# Reading a minibinder's interface with acyl carrier protein

The target is an acyl carrier protein from Dikarya: MFRLTARRVFSQATSVAVLPRATPQFVRFYSTPLVQTDVEKRVIDVVKAFDKISDPTKITATSHFNKDLNLDSLDTVEVVVAIEEEFDIEIPDKEADEIKTISQAVQYILAQSDAK

The starting design is a 67-residue minibinder: PDPLSVRLLRLVREFMNRPSLEAMLETAGYIDYALREARRRRGGERVIRYIRIYRKLFLEEAYRFLQ

Predicted complex (target, then binder):
Amino acid sequence: MFRLTARRVFSQATSVAVLPRATPQFVRFYSTPLVQTDVEKRVIDVVKAFDKISDPTKITATSHFNKDLNLDSLDTVEVVVAIEEEFDIEIPDKEADEIKTISQAVQYILAQSDAK
Amino acid sequence: PDPLSVRLLRLVREFMNRPSLEAMLETAGYIDYALREARRRRGGERVIRYIRIYRKLFLEEAYRFLQ
Repeated sequence: MFRLTARRVFSQATSVAVLPRATPQFVRFYSTPLVQTDVEKRVIDVVKAFDKISDPTKITATSHFNKDLNLDSLDTVEVVVAIEEEFDIEIPDKEADEIKTISQAVQYILAQSDAK
Repeated sequence: PDPLSVRLLRLVREFMNRPSLEAMLETAGYIDYALREARRRRGGERVIRYIRIYRKLFLEEAYRFLQ
């Protein structure tokens, strides 16, 4: 049933060839900085994937892992590990201990020059 | 995720949920095994890091249990 409903892309495959202007050599050494709203969405999506989240619709940027999402200390470590894998970074233990909310995680990630 | 770290996570979770001397000893023994296995591998640095993180949490819980 669902295999028949998700096929809108083919009918919209028209002139999406928007040509961004090309300064390709100069642009290539400059990676696009992470944007706060995109990082926030990715972090929330990581947290939503946890089996222990009873209501994923309650997750916001200000959500506290323990107080709002009922995650214990091991769960919080698992969240930090999942974030490290999502953004391909390593969060030192000292910094990881200070990350208590989604917003704090987002701010840490935005400060990392090597985050992807 | 690496099976070594997944199993360690389960052992630490079980110890936190139902602390016992048997669970503590099983988890401690597995940590030693998992570190030895991860050290034999090329490129095992990330899994070694995760094992050390879970070990730190386990030791904190073990100290609470022993008091």

The site is a largely helical surface where the target's hydrophobic Leu74, Val77 and Val81 lie among acidic residues, including Asp75, Glu78, Glu84 and Glu90. The binder's first helix covers Leu74, while its third runs across the valines to the target loop around Glu90. Every structure and outcome here reflects a model's prediction, not an experimental measurement. Each candidate is made from and compared with the working design, the best one so far.

## The charged flanks

The first candidate mutates binder arginine 13 to tryptophan. From the first helix, Arg13 rests on target Leu74 and forms salt bridges with Asp75 and Glu78, near the like-charged Lys52. Predicted affinity falls sharply. No reliable pose emerges, plausibly because a bulky, neutral ring cannot pair with those acids.

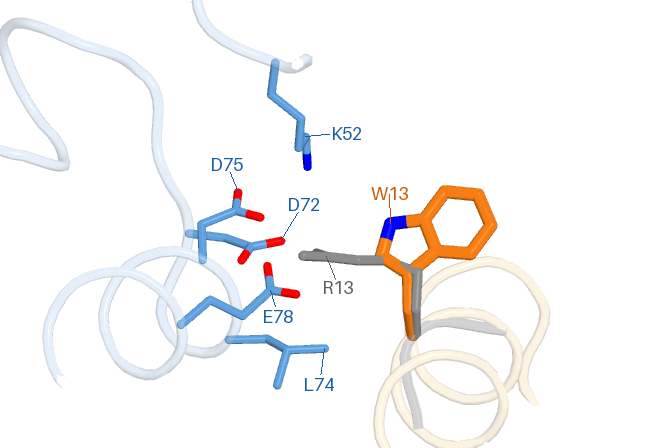
Arginine 13 to tryptophan, overlaid on the earlier pose, with the old side chain gray, the new one orange, and target Lys52, Leu74, Asp75 and Glu78 blue. The close-ups each come from a single predicted structure, whose polar contacts are dashed; the discussion ignores those that don't recur across predictions.

Next, arginine 13 to lysine accompanies arginine 49 to tryptophan. Arg49, on the binder's third helix, pairs with target Glu84, lies against Glu90 and hydrogen-bonds to the Ile91 backbone. The calculation strongly disfavors the combination and cannot place the binder confidently. Lysine keeps a positive charge whereas tryptophan removes one, but their effects cannot be separated.

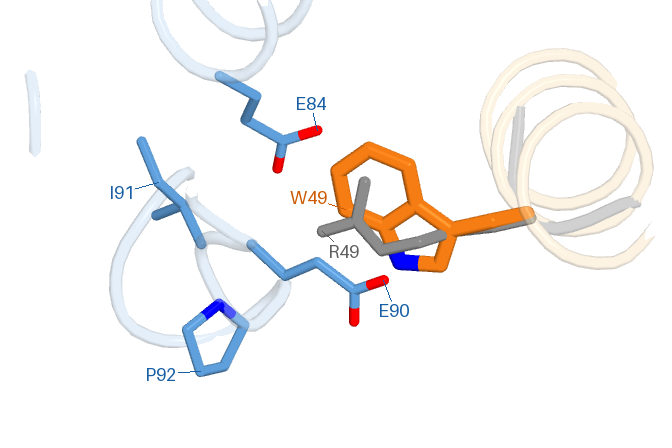
Arginine 49 to tryptophan, overlaid on the earlier pose beside target Glu84, Glu90 and Ile91.

## The third helix and the target loop

Another candidate changes binder tyrosine 50 to valine, replacing a ring that touches target Val81 and Glu85. It is a far better predicted binder and becomes the working design. Val50 keeps the Val81 contact, and binder Ile53 joins it. Binder Arg46 leaves target Asp88 for a salt bridge with Glu84 and a hydrogen bond to the Val81 backbone. A smaller aliphatic side chain probably lets the helix settle more comfortably.

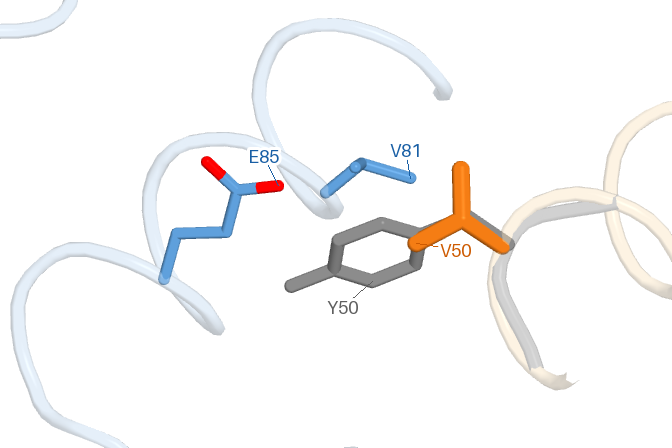
Tyrosine 50 to valine near target Val81 and Glu85, with the old binder overlaid on the new pose.

Binder Arg49 now forms salt bridges with target Glu84 and Glu90, besides bonding to the Ile91 backbone. Mutating arginine 49 to glutamine is predicted to be highly deleterious. The pose becomes uncertain, suggesting that a neutral hydrogen-bond donor is insufficient here.

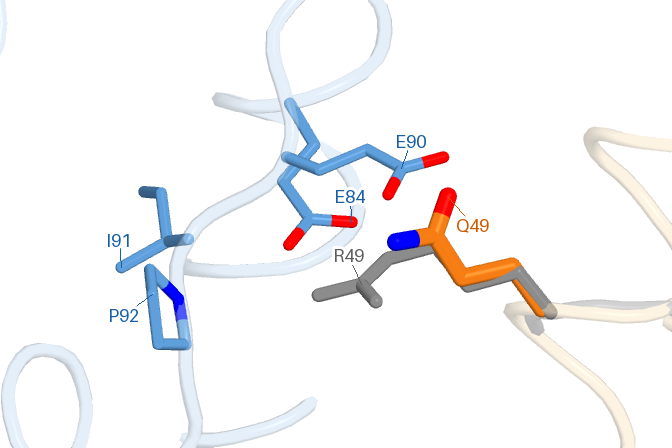
Arginine 49 to glutamine, superimposed on the earlier pose near target Glu84, Glu90 and Ile91.

Arginine 49 to asparagine offers those same partners a shorter amide. Predicted affinity drops steeply, and no dependable pose remains. Asparagine likely lacks both the reach and the charge to engage them.

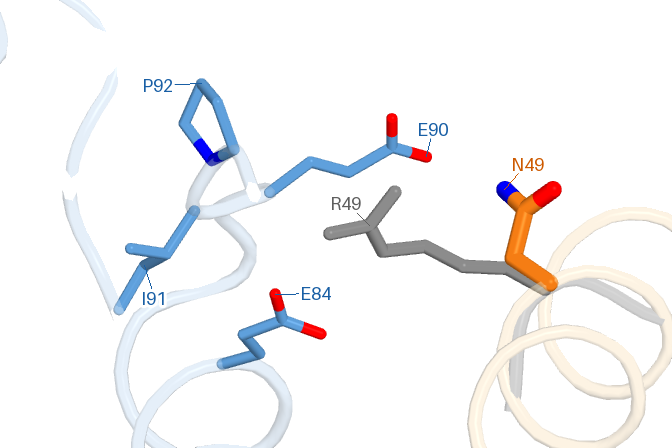
Arginine 49 to asparagine, placed in the earlier pose beside target Glu84, Glu90 and Ile91.

Arginine 49 to tyrosine presents the same acids and backbone with a hydroxyl-bearing ring. This candidate is strongly disfavored, and its placement is unreliable. Size and polarity apparently cannot replace arginine's charged guanidinium group.

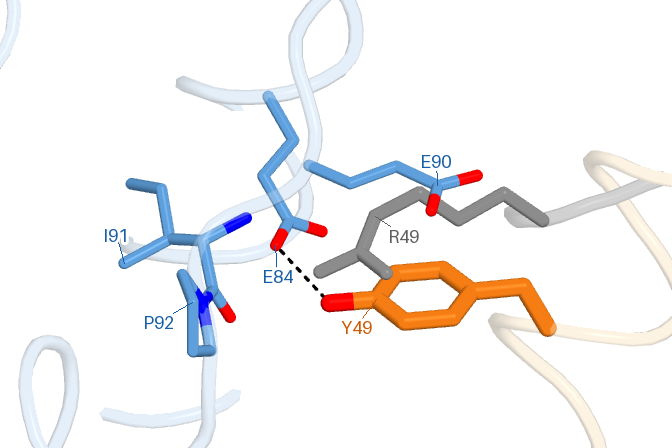
Arginine 49 to tyrosine, with target Glu84, Glu90 and Ile91.

One helical turn earlier, glutamate 45 to arginine reverses the charge of a binder residue with no stable target contact. Predicted affinity falls. Arg45 does gain a salt bridge with target Glu90, so the contacts do not explain the decline.

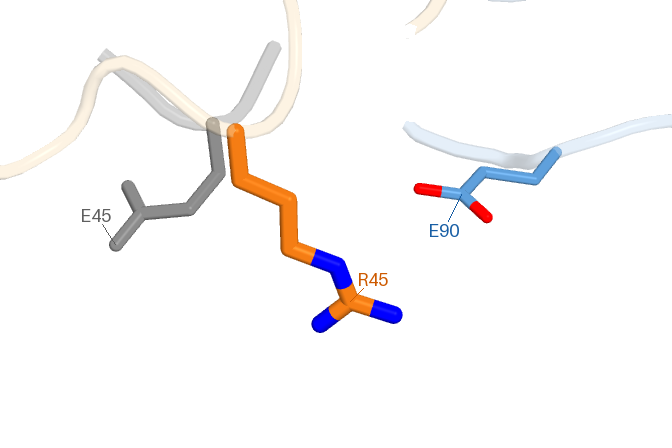
Glutamate 45 to arginine beside target Glu90.

## The hydrophobic patch and its rim

In the binder's first helix, leucine 9 to isoleucine alters a side chain lying against target Leu74 and Glu78. The result is a much poorer predicted binder. Ile9 keeps Glu78 but loses Leu74, while binder Tyr54 picks up contact with Glu78. Branching nearer the backbone probably spoils the fit against Leu74, even though the two residues are isomers.

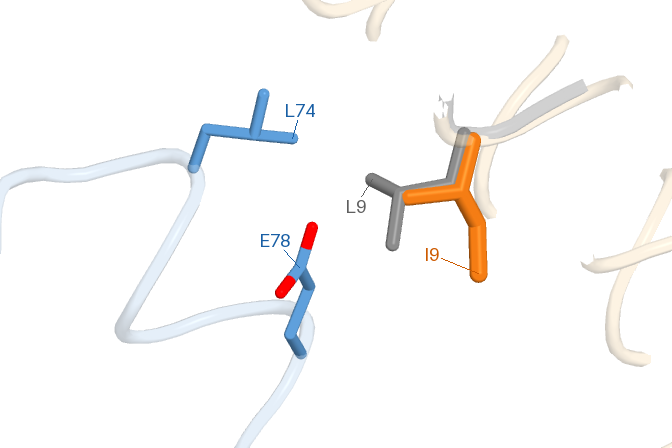
Leucine 9 to isoleucine, with target Leu74 and Glu78.

Back on the third helix, arginine 46 to histidine replaces the residue that pairs with target Glu84 and bonds to the Val81 backbone. The calculation disfavors it. His46 makes a hydrogen bond to target Glu85 instead, and this shorter, mostly neutral side chain seems a poorer match for the acidic rim.

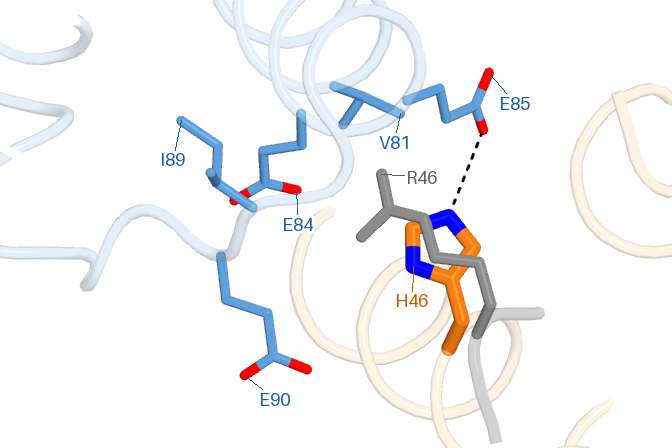
Arginine 46 to histidine among target Val81, Glu84 and Glu85.

The next candidate combines glutamate 14 to alanine with tyrosine 54 to leucine. Glu14, in the binder's first helix, has no lasting target contact, whereas Tyr54, in the third, covers target Leu74 and Val77. Together the mutations are predicted to be deleterious. Ala14 stays unengaged, Leu54 only grazes the old partners, and the binder shifts. Its Ile53 moves from target Val81 to Val77, its Leu57 reaches Ser73, and its Arg46 trades the Val81 backbone for Asp88. Lost aromatic packing is a plausible cause, though neither mutation is tested alone.

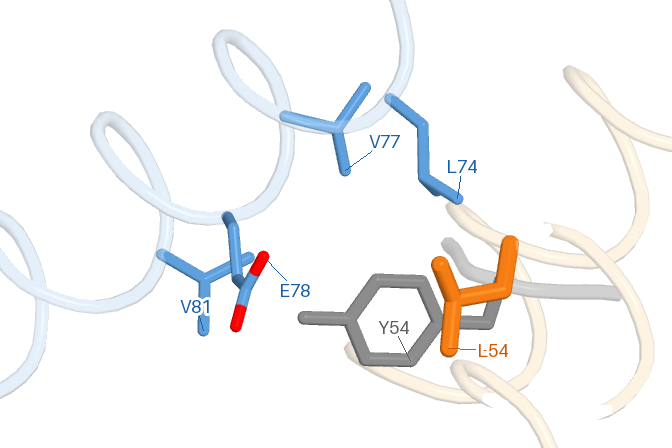
Tyrosine 54 to leucine, with target Leu74, Val77 and Val81.

Glutamate 22 to tyrosine comes with arginine 46 to tryptophan. Glu22, on the binder's second helix, has no steady target partner, while Arg46 engages target Glu84 and the Val81 backbone. Predicted affinity declines. Tyr22 gains no stable contact, and Trp46 lies against Glu84 and Glu85, hydrogen-bonding to the latter. That packing may not repay the lost salt bridge, although Tyr22 could also contribute.

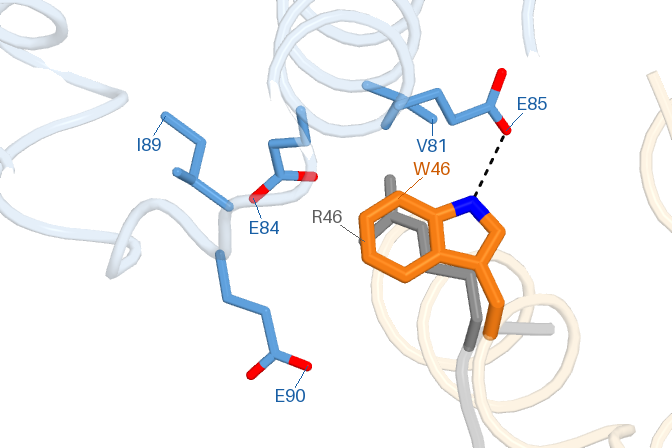
Arginine 46 to tryptophan near target Val81, Glu84 and Glu85.

Another pairing is glutamate 26 to asparagine, at a second-helix position without steady target contact, and arginine 46 to valine, again replacing the partner of target Glu84 and Val81. The calculation strongly disfavors it and yields no trustworthy pose. Valine's inability to form arginine's polar contacts may be responsible, but Asn26 cannot be excluded.

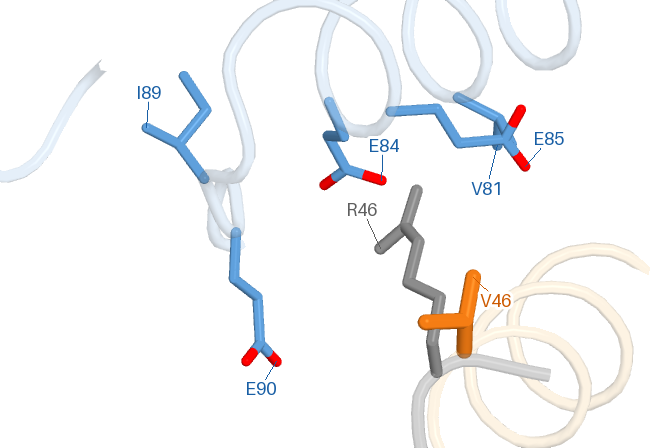
Arginine 46 to valine, with target Val81, Glu84 and Glu85.

Leucine 11 to tryptophan enlarges a first-helix residue that has no persistent target contact. This gives a poorer predicted binder. Trp11 also finds no steady partner, yet binder Arg46 exchanges its bond to the target's Val81 backbone for a salt bridge with Asp88. The effect may be indirect, and the contacts leave its cause unclear.

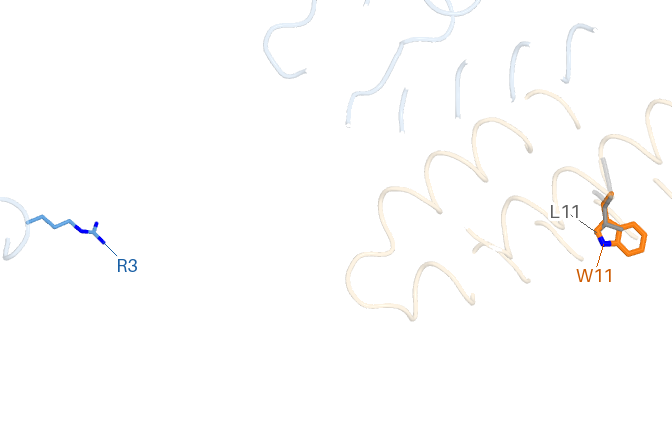
Leucine 11 to tryptophan, shown with target Arg3.

## Where the acids meet the valines

Arginine 49 to leucine puts a hydrocarbon where the binder engages target Glu84, Glu90 and the Ile91 backbone. Predicted affinity plunges, leaving no convincing pose. As with the other replacements here, loss of a long, positively charged side chain is the likely reason.

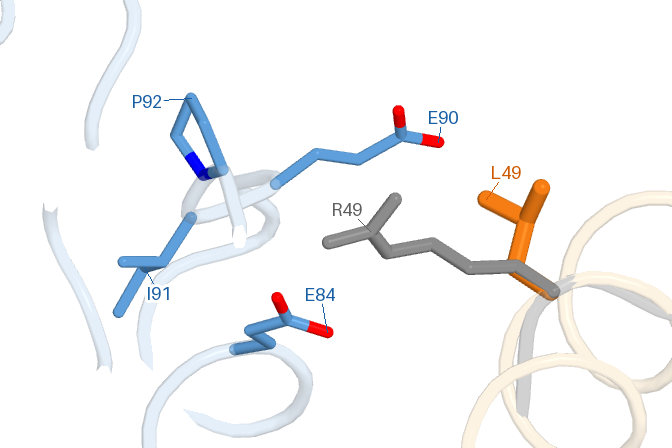
Arginine 49 to leucine, overlaid on the earlier pose near target Glu84, Glu90 and Ile91.

One turn along the third helix, isoleucine 53 to arginine replaces a residue touching target Val81. The mutation is predicted to be highly beneficial and joins Val50 in the working design. Arg53 lies against target Val77, forms salt bridges with Glu84 and Asp93, and hydrogen-bonds to the Ile91 backbone. Binder Arg46 leaves Glu84 and the Val81 backbone for Asp88, and binder Leu57 gains target Ser73. Arginine probably suits this boundary because its aliphatic stem covers hydrophobic surface while its tip reaches the acids.

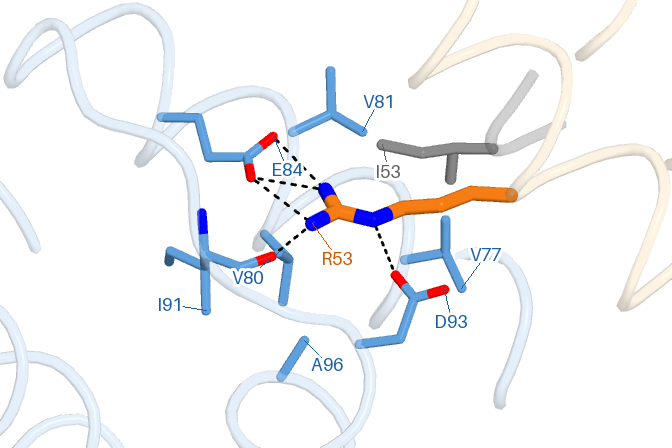
Isoleucine 53 to arginine among target Val77, Val81, Glu84, Ile91 and Asp93.

Valine 12 to isoleucine and valine 50 to isoleucine together enlarge binder residues that touch target Leu74 and Val81, respectively. Predicted affinity rises, and both enter the working design. Each isoleucine keeps its predecessor's partner, although binder Arg13 loses its salt bridge with target Glu78. The added carbons may fill space more snugly, but the gain cannot be assigned to either mutation.

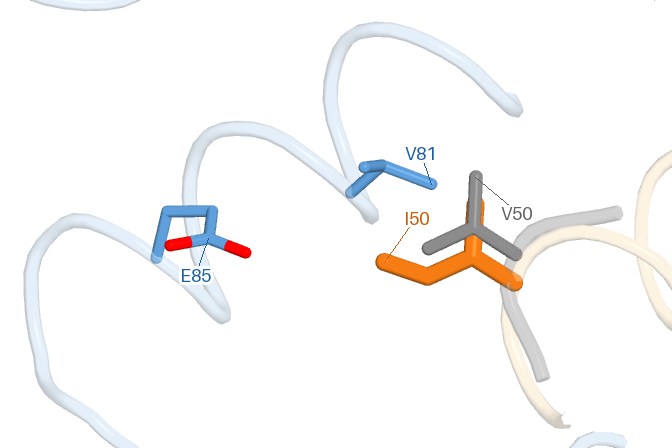
Valine 50 to isoleucine beside target Val81 and Glu85.

## The whole interface

The best design carries Ile12, Ile50 and Arg53 and is a far better predicted binder than the start: PDPLSVRLLRLIREFMNRPSLEAMLETAGYIDYALREARRRRGGERVIRIIRRYRKLFLEEAYRFLQ

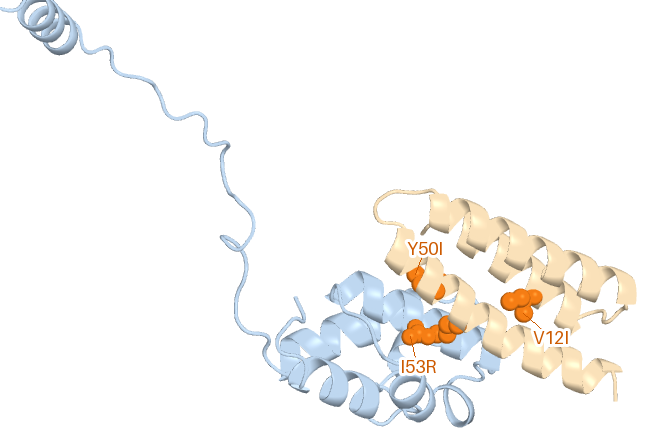
The final complex, with the target pale blue, the binder pale orange and the side chains that differ from the start as orange spheres.

The predictions favor a closely fitted hydrophobic center. Binder Leu9, Ile12, Met16, Tyr54 and Leu57 surround target Leu74, with Tyr54 also covering Val77 and Val81. Leucine is preferred to isoleucine at binder position 9, and a compact aliphatic residue to tyrosine at 50.

Around that center, they favor long, positive side chains. In the final model, binder Arg13 pairs with target Asp72 and Asp75, Arg46 with Asp88, Arg49 with Glu84 and Glu90, and Arg53 with Glu84 and Asp93. Binder Lys56, never varied, meets target Asp97.

The calculations argue against neutral replacements for these arginines, especially Arg49, and more tentatively against shrinking Tyr54. They also disfavor arginine at 45 and tryptophan at 11, so added charge or bulk appears useful only where it fits the target surface.